User: The target is a DUF2316 family protein from Staphylococcus.

Target sequence: MLLTELQLQTTRHELHAHFEDATLSLEALATQLETSPKEARDILNMNMSHMNETLFYKRLQSLIELLNNNITQNGGTPKPYTYIHQIKMT

Starting nanobody binder, numbered sequentially along the chain: EVQLVESGGGLVQPGGSLRLSCAASGFTVSDYYMYWVRQAPGKGLEWVSEISVLDDSKKYPDSVKGRFTISRDNAKNTLYLQMNSLRPEDTAVYYCAKRDYDSNGRGFDYRGQGTLVTVSS

Backbone model:
């Protein structure tokens, strides 16, 4: 799936805002994803350089679900992402 | 056990420089939001620097911007604050801090004991 550079930057900013709203450390997020803090950081930054595209978007879907759950647990409401639906996430 | 140990404080003349160190144990500094705060005599805590856990970006208040630089050395698990062009109003106890969150999403900080910086002629 190909997003433009502007669409990737927008998605990265949206992920960072959701991460801030989830009030988690990176180590805690990585533990919940059952991965390393480095991989969690790469996903939050939309950095695919160390992962094939199919695996990346599968992990991105998992990360988004975790962020949304933590935001909701904190009493917040997750905001929608602008371009994620174009990636055909189920 | 989480520990933060600040060092590098001392007496310096106005216009001088110091580098503060914060040796961390019990966690990896690159995995957490890390920052420096200071407390001048008789004053409250003032934030003076932070480094992003996500993209290594750095932020400073106007009072120190251009004079202070936060950095970290991941191999040594150590946070630094380089302070240049020091002024008498920079006199304070300086603390490094690690932000964490409880299960309710409430933030709390771990801080070290602090290191005293005195800027005086």
């Amino acid at each position: 799936m190909l997003l433009t550079e502007l669409q990737l930057q927008t998605t990265r900013h949206e992920l960072h805002a959701h991460f801030e709203d989830a009030t988690l450390s990176l180590e805690a997020l990585a533990t919940q994803l059952e991965t390393s803090p480095k991989e969690a950081r790469d996903i939050l930054n939309m950095n695919m350089s160390h992962m094939n595209e199919t695996l990346f978007y599968k992990r991105l879907q998992s990360l988004i679900e975790l962020l949304n759950n933590n935001i909701t647990q904190n009493g917040g409401t997750p905001k929608p992402y602008t371009y994620i639906h174009q990636i055909k996430m189920t | 056990e989480v520990q933060l140990v600040e060092s590098g404080g001392g007496l310096v003349q106005p216009g001088g420089s110091l580098r503060l160190s914060c040796a961390a144990s019990g966690f990896t500094v690159s995995d957490y939001y890390m920052y420096w705060v200071r407390q001048a005599p008789g004053k409250g805590l003032e934030w003076v620097s932070e480094i992003s856990v996500l993209d290594d970006s750095k932020k400073y208040p106007d009072s120190v911007k251009g004079r202070f630089t936060i950095s970290r050395d991941n191999a040594k698990n150590t946070l630094y604050l380089q302070m240049n062009s020091l002024r008498p109003e920079d006199t304070a106890v300086y603390y490094c801090a690690k932000r964490d969150y409880d299960s309710n999403g409430r933030g709390f900080d771990y801080r070290g004991q602090g290191t005293l910086v005195t800027v005086s002629s």

All structures and binding effects here are computed predictions, not measurements.

If the binder adopts p.Asp31Lys and p.Leu54Ile, are they worth keeping?

Model: No, predicted binding declines sharply, and the candidate has no reliable pose. In the parent, here the starting design, binder Asp31 in CDR1 forms a salt bridge with target Arg41, while Leu54 in CDR2 nestles against target His16, Phe19 and Leu44. Lysine may repel Arg41, and isoleucine's earlier branching may fit that largely hydrophobic patch poorly.

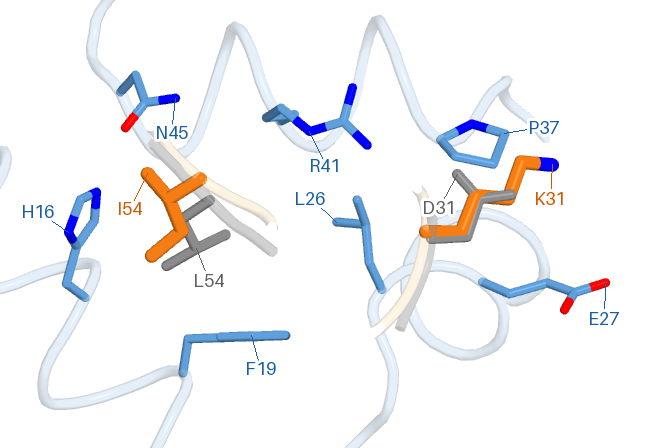
Replacements p.Leu54Ile and p.Asp31Lys are laid onto the parent's pose, old side chains gray and new ones orange, with target residues including Phe19 and Arg41 in blue. In every panel, a dashed line is a polar contact in that particular model; a bond that most other predictions lack is treated as absent in the text.

User: Is binding preserved, improved or reduced following p.Asp31Ala and p.Leu54Met?

Model: Greatly reduced in the prediction, with no dependable placement. Alanine cannot form the salt bridge to target Arg41, and methionine, though hydrophobic, is more flexible than leucine and may sit less snugly against target Phe19. Either replacement could be responsible.

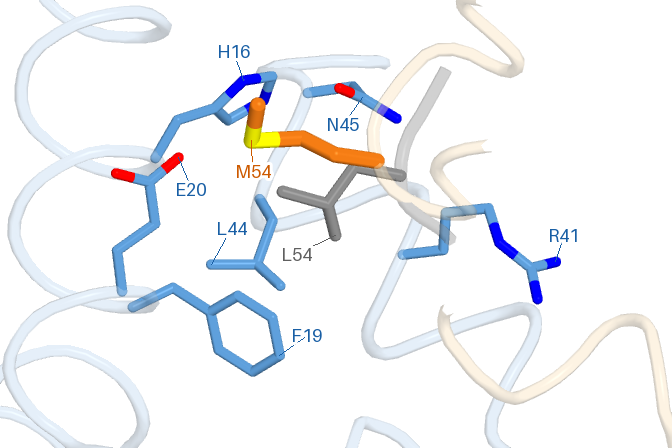
Replacement p.Leu54Met is overlaid on the parent's pose near target His16, Phe19 and Leu44.

User: Explain what p.Leu54Asn, p.Tyr101Leu and p.Asn104Gln do to binding.

Model: They severely impair predicted binding, leaving the pose uncertain. Asparagine puts a polar amide where leucine meets target Phe19 and Leu44. In CDR3, the binder also gives up the Tyr101 ring that lies against target Thr23 and Leu24. Both seem likelier causes than changing Asn104, which only grazes target Asn74.

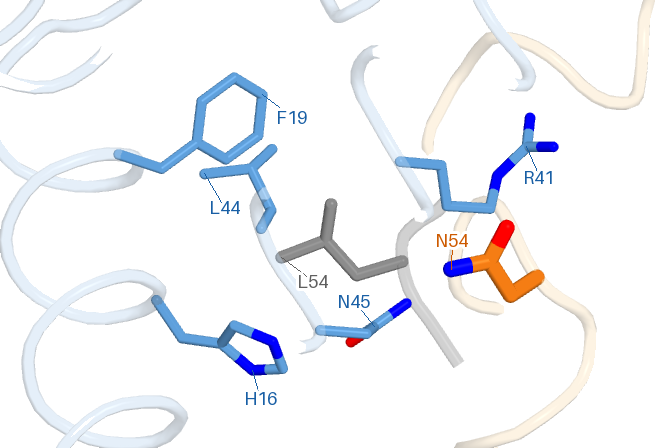
Replacement p.Leu54Asn is overlaid on the parent's pose beside target Phe19, Leu44 and Asn45.

User: Should the candidate with p.Tyr32Lys, p.Asn104Gln and p.Gly105His bind worse than the parent?

Model: Yes, it is predicted to bind far worse, with no settled pose. Binder Tyr32 rests against target Ser25 and Glu27 and hydrogen-bonds to the latter. Lysine offers a complementary charge but may not substitute for the ring. The parent's Asn104 and Gly105 only brush the target, though larger residues there could interfere.

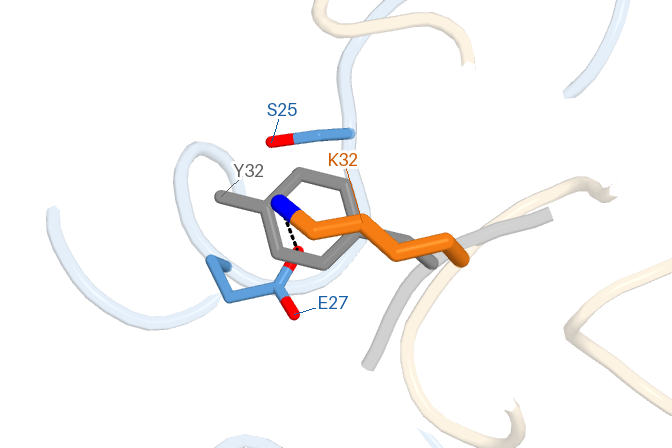
Replacement p.Tyr32Lys appears with target Ser25 and Glu27.

User: Would p.Leu54Trp, p.Tyr101Ser and p.Gly105Ser be worth keeping?

Model: No, computed binding falls steeply and no convincing complex emerges. Tryptophan may be too bulky for leucine's place beside target His16 and Phe19, while serine at binder position 101 offers little surface to target Thr23 and Leu24.

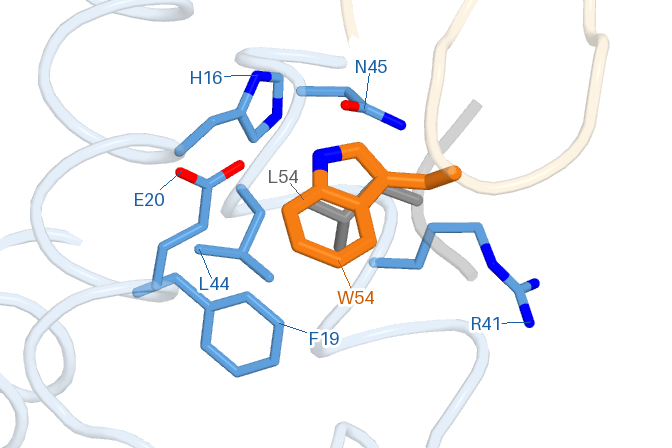
Replacement p.Leu54Trp is shown with target His16, Phe19 and Leu44.

User: Do p.Val53Ile and p.Asp100Lys preserve, improve or reduce binding?

Model: They greatly reduce predicted binding, and the placement becomes unreliable. Binder Val53 touches target Leu26 and makes a backbone hydrogen bond to target Arg41, so extra bulk might disturb a close fit. Binder Asp100 scarcely reaches target Ser25, but reversing its charge could alter CDR3.

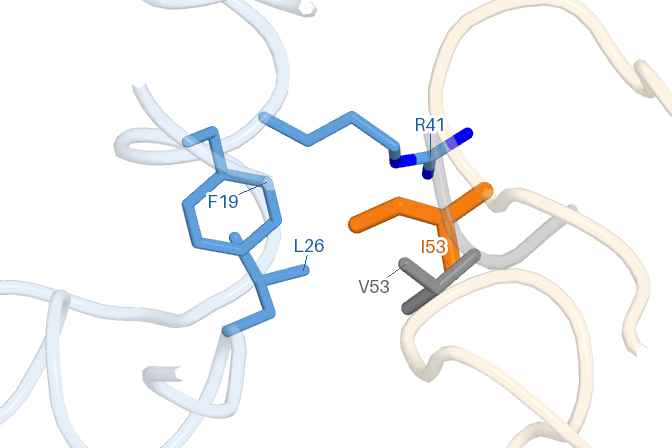
Replacement p.Val53Ile appears with target Phe19, Leu26 and Arg41.

User: Explain the effect of p.Val53Ile, p.Asp56Glu and p.Ser103Phe.

Model: They strongly impair modelled binding, with no trustworthy pose. Binder Asp56 and Ser103 have no lasting target contact in the parent. That points toward isoleucine crowding target Leu26, although it is never tested alone.

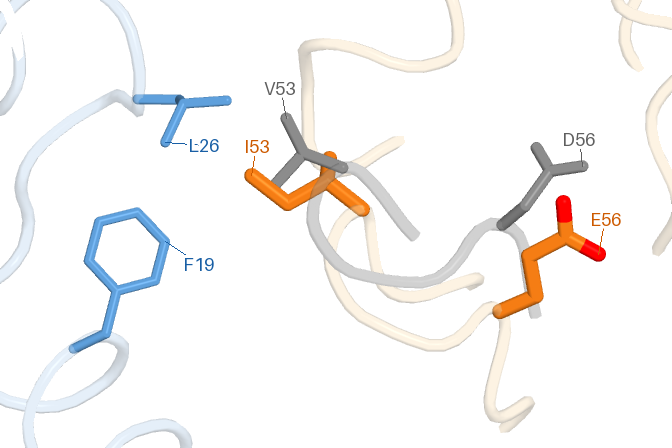
Replacements p.Val53Ile and p.Asp56Glu are drawn with target Phe19 and Leu26.

User: Should p.Tyr101His with p.Ser103Gly bind worse than the parent?

Model: Yes, far worse by prediction, with the pose unresolved. Histidine is smaller and more polar than tyrosine and may cover target Thr23 and Leu24 poorly. Glycine could also loosen the binder's CDR3.

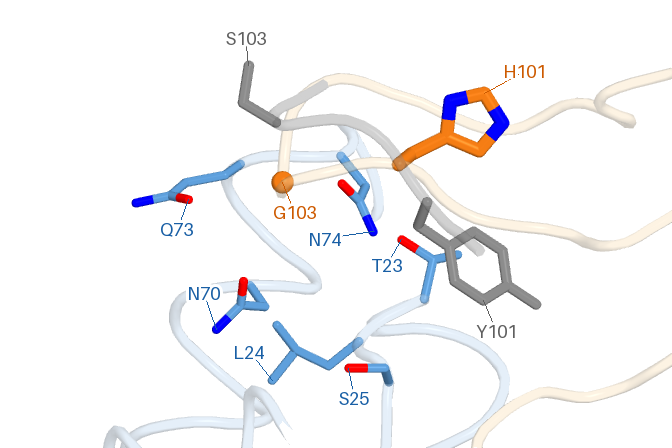
Replacements p.Tyr101His and p.Ser103Gly appear with target Thr23, Leu24 and Asn74.

User: If p.Asp31Leu and p.Gly105Arg are adopted, are they worth keeping?

Model: Yes, predicted binding improves, and this candidate becomes the parent. Binder Asp31 pairs with target Arg41 but also sits near the like charge of target Glu27. Leucine gives up the salt bridge and lies against target Glu27 and Pro37, plausibly relieving repulsion.

Binder Arg105 meets target Thr23. Elsewhere, target Glu20 gains packing from binder Tyr33 and a salt bridge from binder Arg99, while target Ser25 trades binder Tyr32 for Tyr101. Neither replacement can be credited alone.

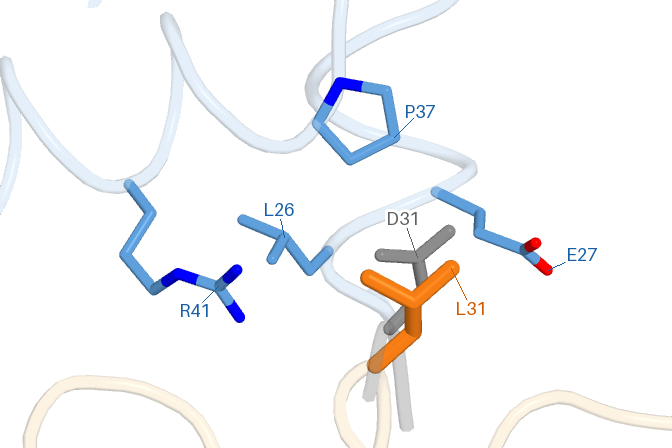
Replacement p.Asp31Leu is shown with target Glu27, Pro37 and Arg41.

User: Is binding preserved, improved or reduced following p.Leu31Tyr and p.Arg106Asn?

Model: Improved, according to the prediction, and both carry forward into the new parent. Tyrosine keeps leucine's contacts with target Glu27 and Pro37 and extends to target Leu26 and Arg41, suggesting that a broad ring suits this surface. Binder position 106 makes no persistent contact before or after, though it could act indirectly.

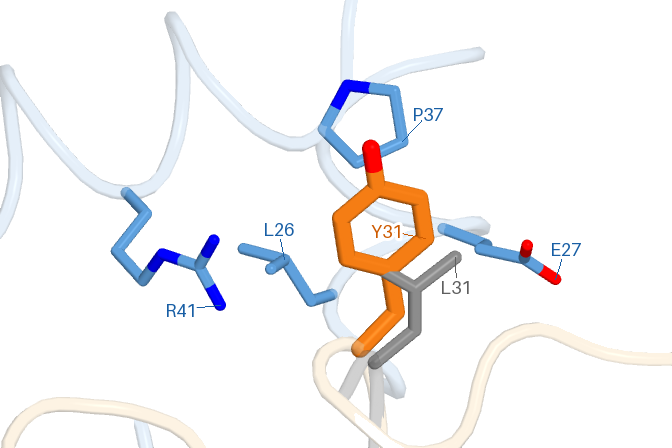
Replacement p.Leu31Tyr appears among target Leu26, Glu27, Pro37 and Arg41.

User: Explain what p.Tyr31Phe and p.Asp55Leu do to binding.

Model: They impair predicted binding. Phenylalanine touches the same target residues as tyrosine, and binder Leu55 adds packing against target His16 and Asn45, but the backbone hydrogen bond from binder Val53 to target Arg41 disappears. That loss, or the missing tyrosine hydroxyl, may outweigh the added packing.

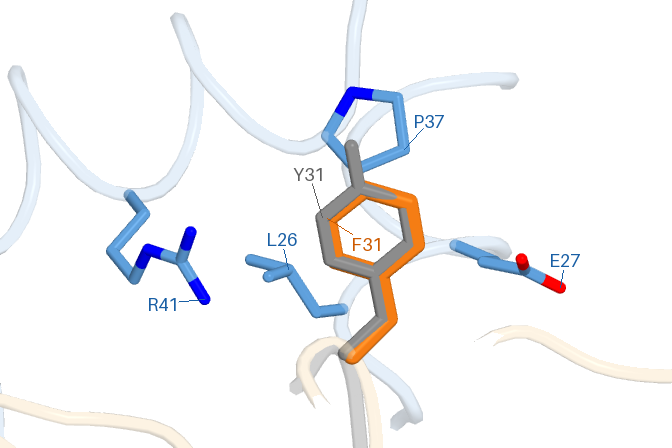
Replacement p.Tyr31Phe is drawn with target Leu26, Glu27, Pro37 and Arg41.

User: Should the candidate with p.Val53Ala and p.Phe108Thr bind worse than the parent?

Model: Yes, it is expected to bind worse. Alanine loses valine's contact with target Leu26 and its backbone hydrogen bond to target Arg41, which new packing between binder Asp55 and target His16 may not offset. Binder position 108 has no stable target contact with either side chain.

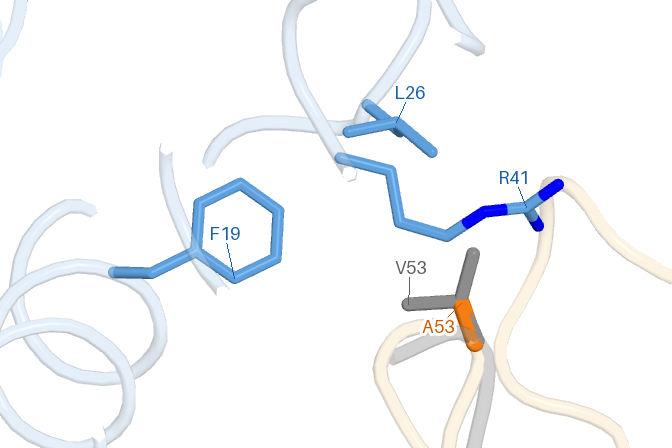
Replacement p.Val53Ala appears with target Phe19, Leu26 and Arg41.

User: Would p.Tyr32Arg and p.Asp55Glu be worth adopting?

Model: No, predicted binding declines sharply, without a credible pose. Binder Tyr32 both leans on and hydrogen-bonds to target Glu27, whereas binder Asp55 only skims target His16. As with lysine, a positive charge seems an inadequate substitute for tyrosine's shape, though other replacements accompany both.

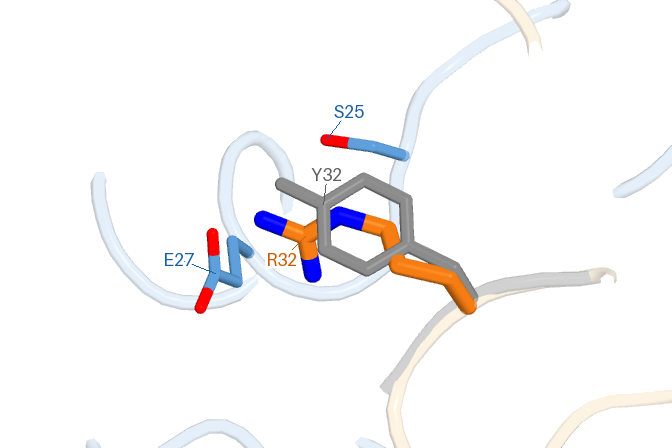
Replacement p.Tyr32Arg is laid onto the parent's pose beside target Ser25 and Glu27.

User: Is binding preserved, improved or reduced following p.Ser30Glu and p.Tyr31Asn?

Model: Roughly preserved in the prediction, so the parent stays. Where binder Ser30 makes a backbone hydrogen bond to target Arg41, glutamate provides packing and a salt bridge. Binder Asn31 hydrogen-bonds to target Glu27 and Arg41 but no longer reaches target Leu26, and binder Val53 loses its backbone bond. The gains and losses may cancel.

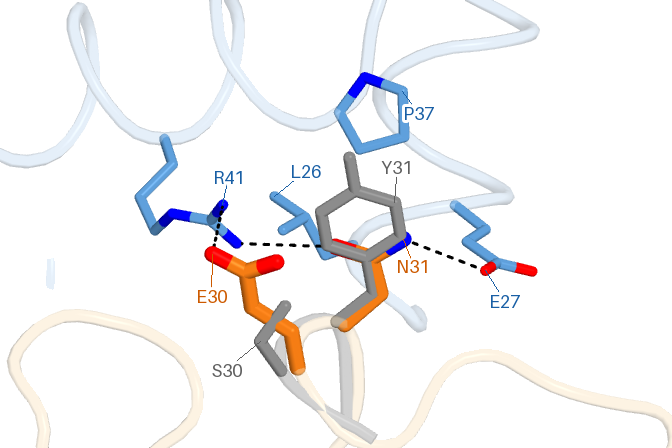
Replacements p.Tyr31Asn and p.Ser30Glu appear with target Glu27, Pro37 and Arg41.

User: Explain how p.Val53Gln and p.Leu54Ile affect binding.

Model: They severely impair computed binding, and no clear pose remains. Glutamine brings a longer, polar side chain to valine's place beside target Leu26, while isoleucine reshapes the surface offered to target Phe19 and Leu44. This stretch of CDR2 seems to need a precise fit.

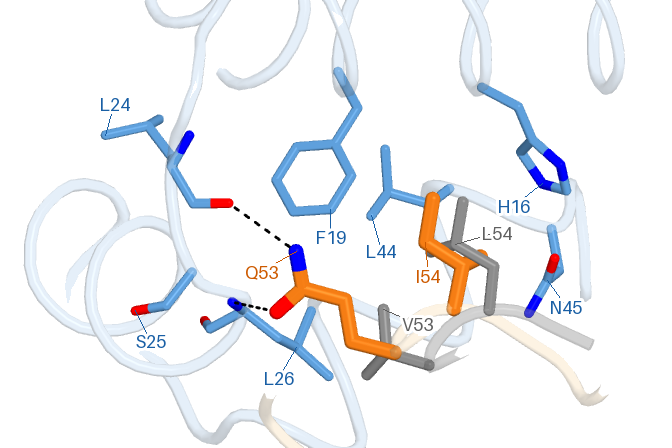
Replacements p.Leu54Ile and p.Val53Gln are shown with target Phe19, Leu26 and Leu44.

User: Should p.Tyr31Ser with p.Tyr33Ile bind worse than the parent?

Model: Yes, much worse in the prediction, with its placement in doubt. Serine is probably too small to span target Leu26, Glu27, Pro37 and Arg41. Isoleucine's side chain cannot reproduce the hydrogen bond from binder Tyr33 to target Glu20. Either lost ring could matter.

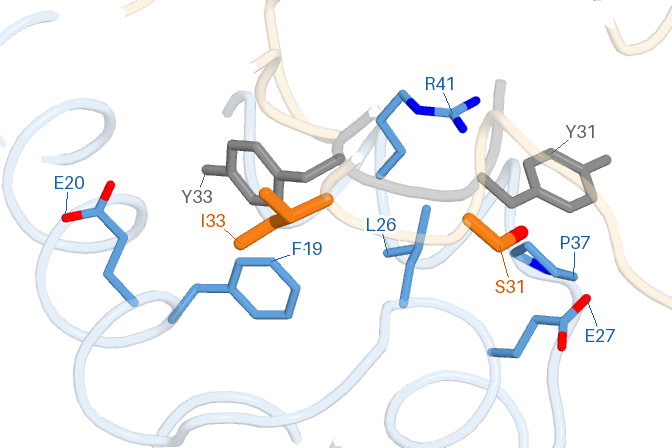
Replacements p.Tyr31Ser and p.Tyr33Ile appear with target Glu20, Glu27 and Arg41.

User: Are p.Ser30Glu, p.Tyr31Asn and p.Ser103Pro worth keeping together?

Model: No, predicted binding declines. Binder Glu30 again forms a salt bridge with target Arg41, and Asn31 hydrogen-bonds to target Glu27 and Arg41. Since that pair alone is about neutral, proline is the likely cost. Binder position 103 has no regular target contact either way, so proline may act by constraining CDR3.

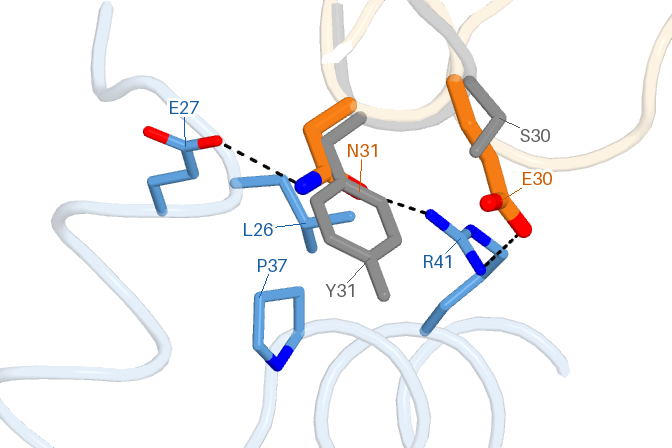
Replacements p.Tyr31Asn and p.Ser30Glu are drawn beside target Leu26, Glu27 and Arg41.

User: Is binding preserved, improved or reduced following p.Val53Ala, p.Arg105Gly and p.Phe108Thr?

Model: Improved in the prediction, making this the new parent. Binder Ala53 gives up contact with target Leu26 but here keeps the backbone hydrogen bond to target Arg41. Binder Arg105 has no consistent contact in the outgoing parent, the restored glycine only brushes target Thr23 and Asn74, and binder Tyr101 loses its packing against target Ser25.

The other two replacements fare worse without p.Arg105Gly, so glycine makes the difference in this background. Its faint contacts do not explain why, but it may let CDR3 adopt a more suitable shape.

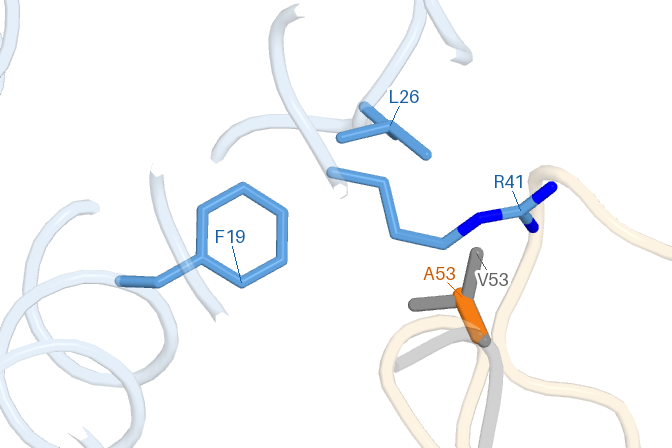
Replacement p.Val53Ala is shown beside target Phe19, Leu26 and Arg41.

User: Explain what p.Tyr31Trp and p.Tyr101Ala do to binding.

Model: They greatly impair predicted binding, leaving no reliable pose. Alanine removes the ring that covers target Thr23 and Leu24, and tryptophan may overfill tyrosine's place by target Pro37 and Arg41. Their effects cannot be separated.

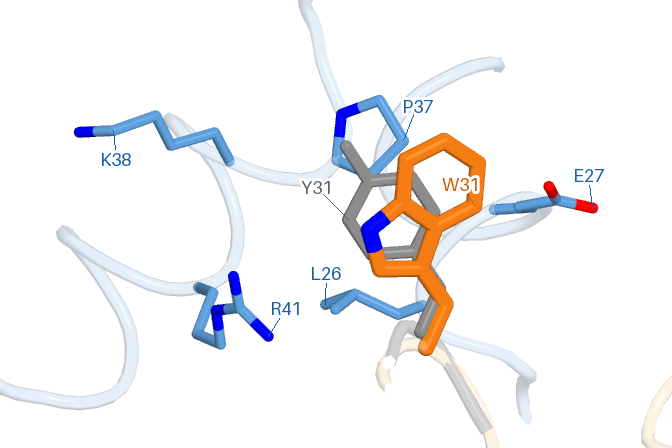
Replacement p.Tyr31Trp appears with target Glu27, Pro37, Lys38 and Arg41.

User: Which design is best overall?

Model: It is the one carrying p.Asp31Tyr, p.Val53Ala, p.Arg106Asn and p.Phe108Thr, with position 105 back at glycine. It is predicted to bind far better than the start, with moderate confidence in the modelled interface.

Final sequence: EVQLVESGGGLVQPGGSLRLSCAASGFTVSYYYMYWVRQAPGKGLEWVSEISALDDSKKYPDSVKGRFTISRDNAKNTLYLQMNSLRPEDTAVYYCAKRDYDSNGNGTDYRGQGTLVTVSS

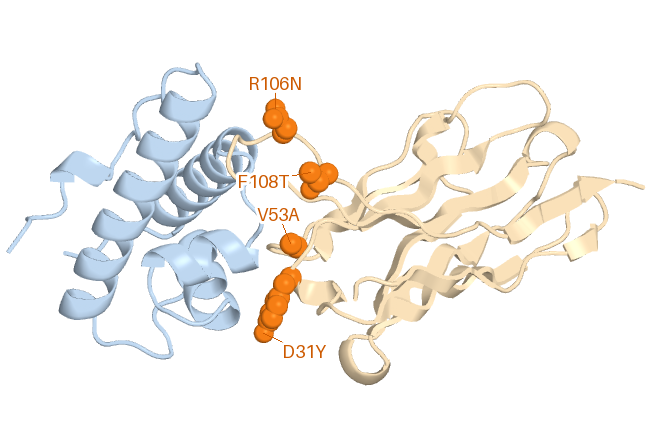
The whole final complex shows the target in pale blue, the binder in pale orange and the side chains that differ from the start as orange spheres.

User: What does this target want from a binder?

Model: The predictions favor a set of tyrosines that combine broad packing with hydrogen bonding. Binder Tyr31 spans target Leu26, Glu27, Pro37 and Arg41, although asparagine there, paired with binder Glu30, does about as well. Binder Tyr32 hydrogen-bonds to target Glu27, Tyr33 engages target Phe19 and Glu20, and Tyr101 covers target Thr23 and Leu24.

In CDR2, they favor Leu54 against target His16, Phe19 and Leu44, with a backbone hydrogen bond to target Asn45. Binder position 53 suits a small side chain, valine or, alongside Gly105 and Thr108, alanine, and joins Ser30 in making backbone hydrogen bonds to target Arg41.

They argue against replacing binder Leu54 or Tyr101, enlarging position 53, or putting a positive charge at 32 or proline at 103. An acid at 31, close to target Glu27, also looks unfavorable. Most of these cautions are inferred from replacements made in combination.